Engineer: The site on this polyketide cyclase from Actinomycetes mixes exposed aromatic and aliphatic side chains with arginines. How does a binder cover the greasy parts while accommodating the charges?

The target is: MKAPSASARTAIAAPATDVYALVSDLTALSGFAEEFHRGSWLDGAERARVGARFRGHNRRGWRRWSTTVTVTDADPGKCFAFDVDLRGVPISRWRYDIVTTGAAGCLVEESTWDRRPAWIVPFANLVTGVRSRTERNRRNIEASLRQLKHTAERTGDRGTPTA

The starting 70-residue minibinder is: NEEERRRQMKEFFREFLRQMMREGGEFARQQVEATIRELREEGFDVAAEVLAEALEEEEEELEEEEEEEQ

Analyst: Structures and outcomes here are all computed, with no binding measured. Binder helices 1 and 2 make most of the contacts, facing the target's Trp62, its Leu86 to Val89 stretch, and a helix bearing Trp119, Pro122, Phe123 and Leu126.

Engineer: What do F16Y in helix 1 and F44Y in a binder loop do?

Analyst: Predicted binding is much weaker, and the model cannot place the binder reliably. Phe16 originally touches the target's Leu86, Arg87, Phe123 and Val127, and Phe44 its Ala118 and Trp119. Either added hydroxyl might be costly to bury.

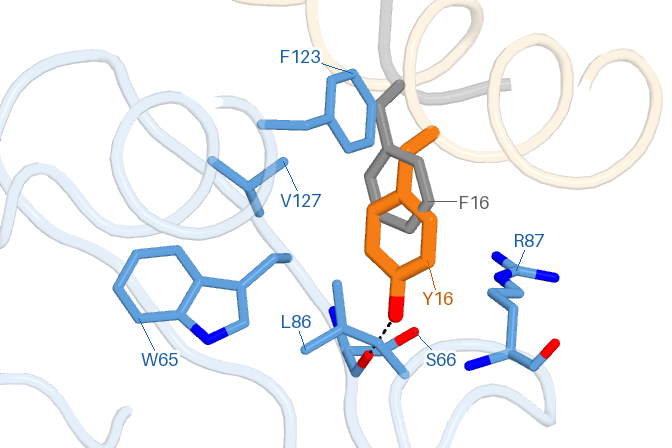
F16Y, with the old side chain gray, the new one orange, and target residues including Leu86, Arg87 and Phe123 blue. Only one of the repeated predictions is pictured each time, with dashes for its possible hydrogen bonds; the text goes by what most predictions agree on, which may be fewer bonds.

Engineer: And M20H in helix 1?

Analyst: The modelled interface deteriorates. Met20 reaches the target's Trp62, Phe123, Leu126 and Val127, while histidine keeps only Trp62 and Leu126. A flexible, nonpolar chain probably fits here better than a polar ring.

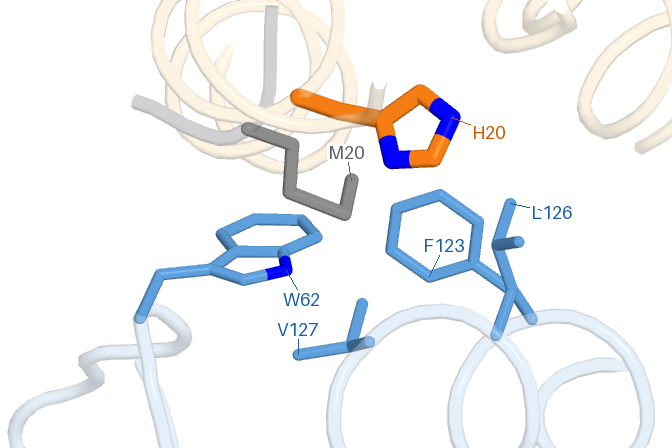
M20H with target Trp62, Phe123, Leu126 and Val127.

Engineer: What about Q19Y in helix 1, with F44M?

Analyst: This design is a poorer predicted binder. Tyr19 preserves glutamine's hydrogen bond to the target's Trp62 backbone and adds contact with Arg63, but Met44 loses Trp119. Lost aromatic packing may matter, though the swaps cannot be separated.

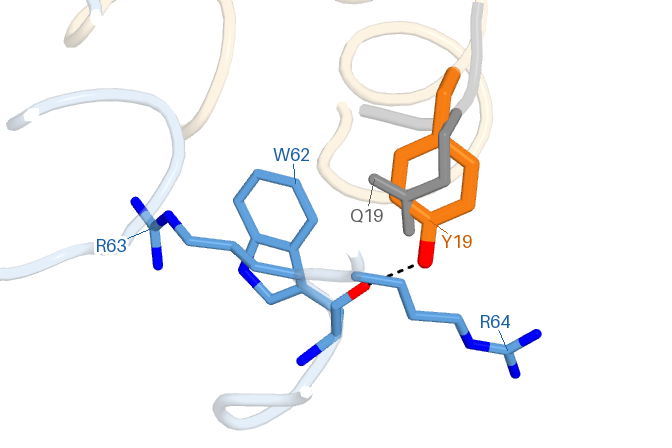
Q19Y with target Trp62, Arg63 and Arg64.

Engineer: How does F16Q fare alone?

Analyst: Predicted binding is about the same. Gln16 retains only the target's Phe123, so the ring's broader contacts appear dispensable.

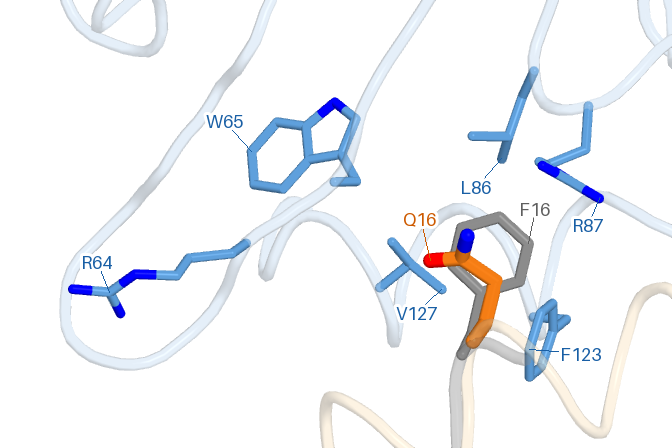
F16Q with target Leu86, Arg87, Phe123 and Val127.

Engineer: And V32M with E38Y, both in helix 2?

Analyst: The modelled interface deteriorates sharply, leaving no dependable placement. Val32 originally meets the target's Leu126, while Glu38 touches Pro122 and forms a salt bridge with Arg131. Crowding or the missing charge could be responsible.

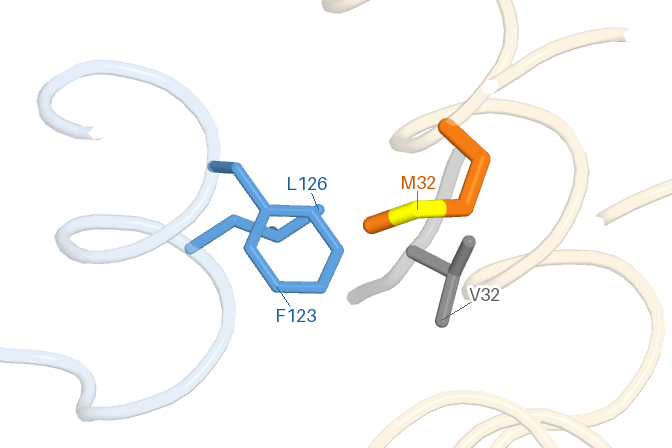
V32M with target Phe123 and Leu126.

Engineer: What does L51I do in helix 3?

Analyst: Predicted binding is weaker. Both side chains touch the target's Phe123, so the contacts do not explain it. Isoleucine's branching near the backbone may suit the helix less well.

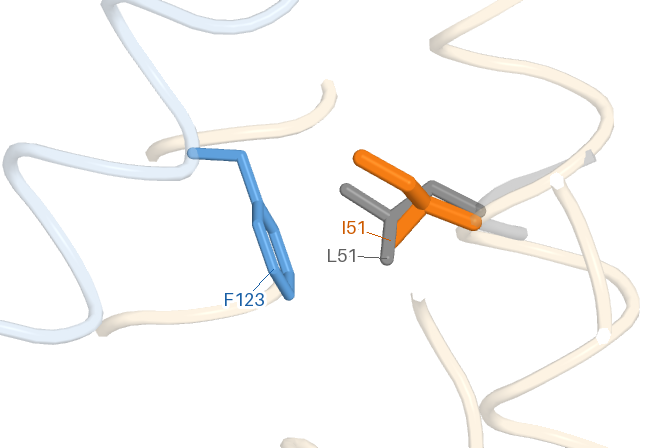
L51I with target Phe123.

Engineer: What about F27E in helix 2?

Analyst: The modelled interface improves, and this design becomes the running best. Phe27 rested against the target's Trp62; glutamate hydrogen-bonds to it instead, and binder Gln31 gains a hydrogen bond to target Arg63. A carboxylate can accept a bond from the indole NH, and plausibly suits the nearby arginines.

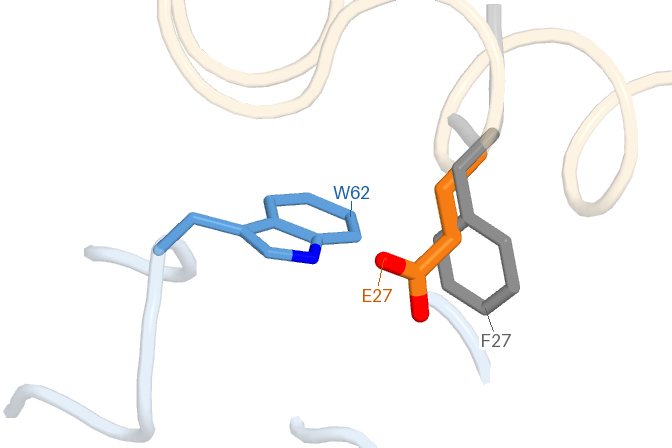
F27E with target Trp62.

Engineer: With Glu27 carried forward, what about F12R and E23Q in helix 1?

Analyst: The result is a far poorer predicted binder. Phe12 nestles among the target's Leu86, Arg87, Val89, Ile120 and Phe123, whereas arginine only hydrogen-bonds to the Arg87 backbone. Gln23 makes firmer contact with Trp62, but binder Gln19 and Glu27 lose their bonds to it. Putting charge in a greasy pocket is the likelier cause, though it is not isolated.

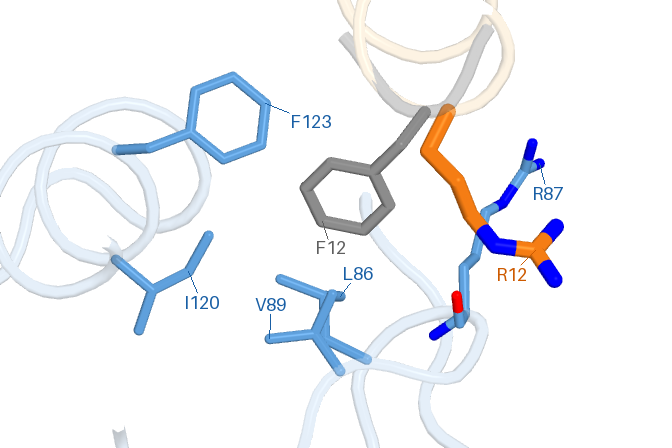
F12R with target Leu86, Arg87, Val89, Ile120 and Phe123.

Engineer: And E15K in helix 1?

Analyst: Predicted binding is essentially unchanged. Lysine still lies against the target's Arg87 without glutamate's salt bridge, suggesting that the pairing contributes little.

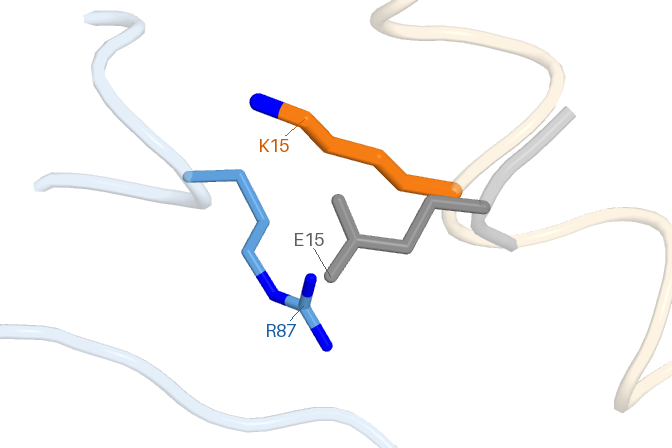
E15K with target Arg87.

Engineer: How about F12I with T35W in helix 2?

Analyst: Predicted binding is much weaker, with no trustworthy arrangement of the complex. Isoleucine may underfill Phe12's pocket, or tryptophan may be too bulky where Thr35 meets the target's Pro122 and Leu126.

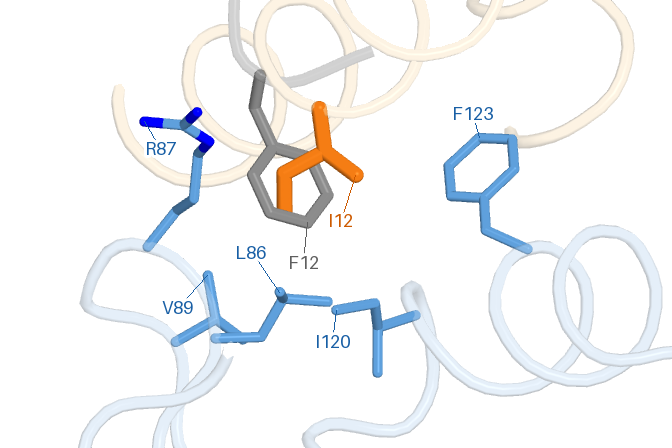
F12I with target Leu86, Arg87, Val89, Ile120 and Phe123.

Engineer: What happens with E15D and F16Q together?

Analyst: The modelled interface holds level. Asp15 keeps the salt bridge to the target's Arg87, and Gln16 touches Phe123 and Val127 while giving up Leu86 and Arg87. Both positions again look tolerant, but neither swap is kept.

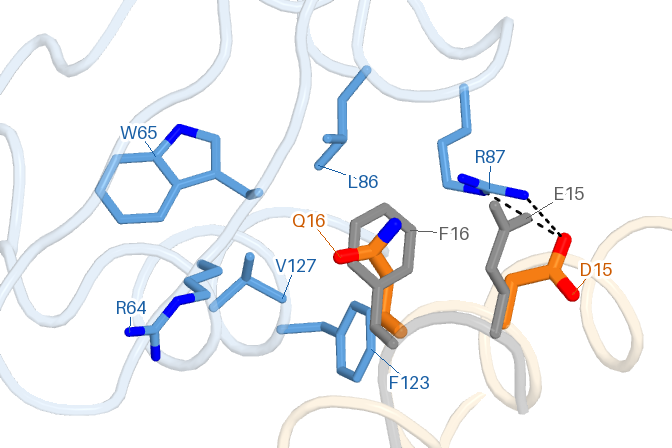
E15D and F16Q with target Leu86, Arg87, Phe123 and Val127.

Engineer: And Q19L with E27S?

Analyst: The modelled interface deteriorates greatly. Leu19 still touches the target's Arg64, but its side chain cannot hydrogen-bond, and Ser27 makes no lasting contact. Both bonds to Trp62 vanish, which probably explains the drop without showing which matters more.

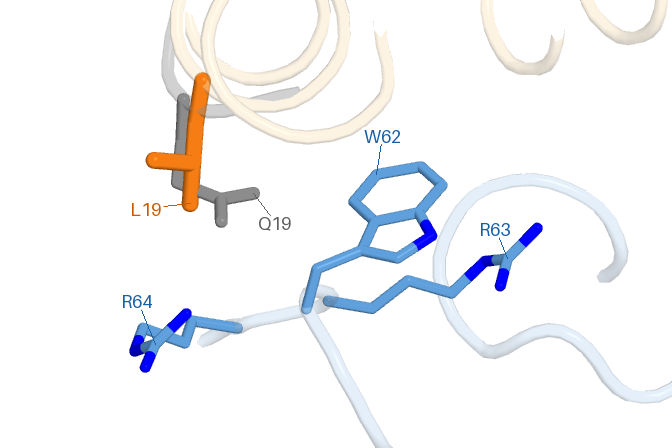
Q19L with target Trp62, Arg63 and Arg64.

Engineer: What about E27Q with V32L?

Analyst: This is a poorer predicted binder than the running best. Gln27 still bonds to the target's Trp62 and Leu32 still meets Leu126, but binder Met20 loses Phe123, and Thr35 shifts from Leu126 to Phe123. Added bulk or lost charge could be the cause.

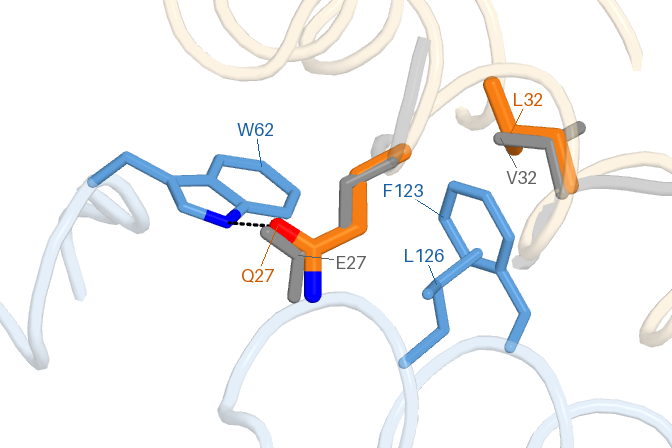
E27Q and V32L with target Trp62, Phe123 and Leu126.

Engineer: How do F13L and Q19S fare in helix 1?

Analyst: Predicted binding is far weaker. Leu13 keeps the target's Phe123 but loses Trp119, and Ser19 drops the Trp62 backbone bond and only grazes Arg64. Binder Phe12, Phe16 and Met20 all leave Phe123, suggesting that one or both smaller side chains let the helix shift.

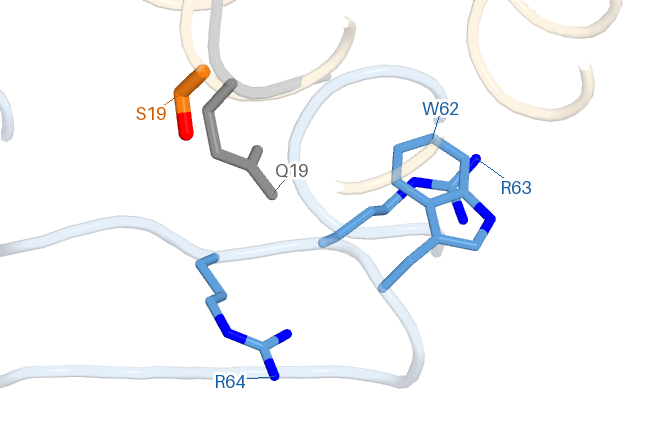
Q19S with target Trp62, Arg63 and Arg64.

Engineer: And G24F in helix 1?

Analyst: The modelled interface deteriorates. The ring rests against the target's Trp62, which glycine scarcely reached, but binder Gln19 loses its backbone bond there, and Phe12 and Phe16 lose Arg87. The bulk seems to displace existing contacts.

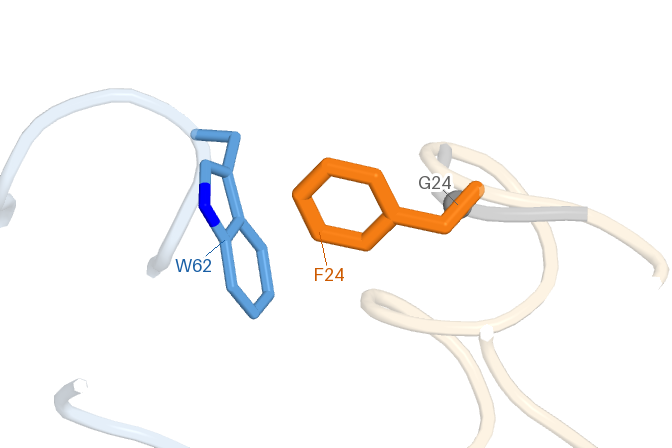
G24F with target Trp62, the old binder overlaid on the new pose.

Engineer: What does E42K do in helix 2?

Analyst: Predicted binding hardly changes. Either residue merely brushes the target's Pro122, so charge here probably matters little.

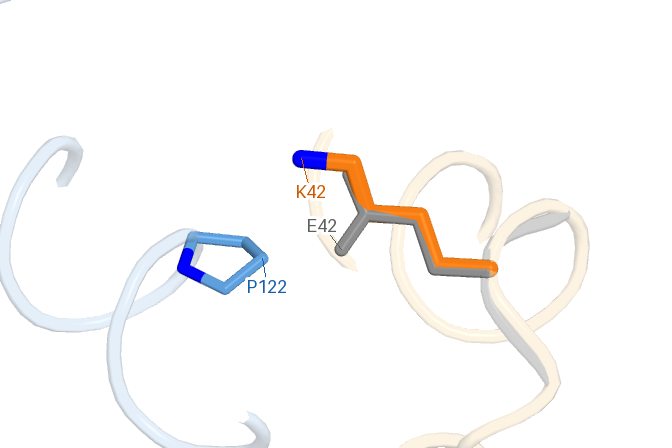
E42K with target Pro122.

Engineer: What about E15P with L39Y in helix 2?

Analyst: The design is a better predicted binder, and both swaps are kept. Leu39 touched only the target's Pro122; tyrosine adds Phe123 and a hydrogen bond to the Trp119 backbone. Pro15 stays against Arg87 without a salt bridge. Given the earlier tolerance at 15, tyrosine is the likelier contributor, but neither swap appears alone.

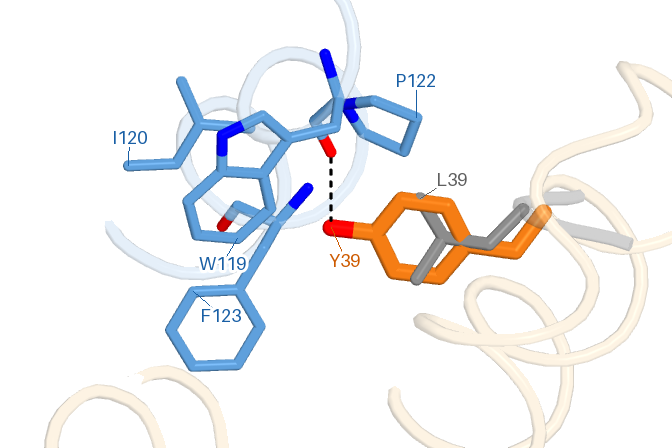
L39Y with target Trp119, Ile120, Pro122 and Phe123.

Engineer: Which design is best overall?

Analyst: The one carrying E15P, F27E and L39Y. Its predicted binding is much stronger than the start's, and its interface is modelled with confidence.

Its sequence is: NEEERRRQMKEFFRPFLRQMMREGGEEARQQVEATIREYREEGFDVAAEVLAEALEEEEEELEEEEEEEQ

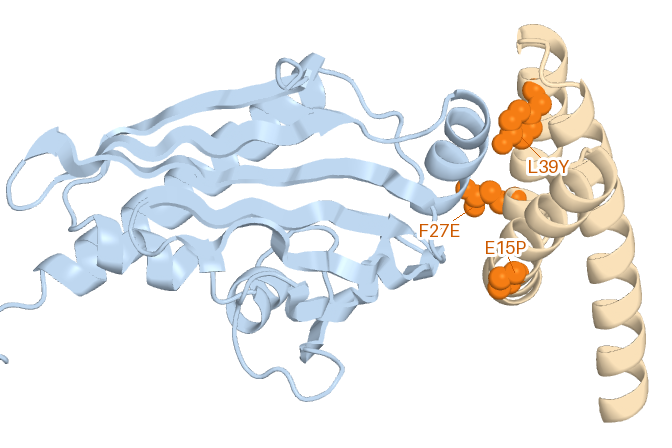
The final complex, with the target pale blue, the binder pale orange, and changed side chains as orange spheres.

Engineer: So what does this target want from a binder?

Analyst: The predictions favor nonpolar cover around the target's Trp119, Phe123 and Leu126, from binder Phe12, Phe13, Met20, Phe44 and Leu51, with compact Val32 and Thr35 alongside. They also favor well-placed hydrogen bonds: Gln19 and Glu27 to target Trp62, and probably Tyr39 to the Trp119 backbone. Only the preferences at 20, 27 and 51 among these rest on single swaps; the others come from pairs.

Binder positions 15 and 42 tolerate charge reversal, and 16 accepts glutamine. The predictions argue against histidine at 20, a bulky ring at 24 and isoleucine at 51, and, less certainly, against charge at 12, removing the hydrogen bonds to target Trp62, or giving up Glu38's salt bridge to target Arg131.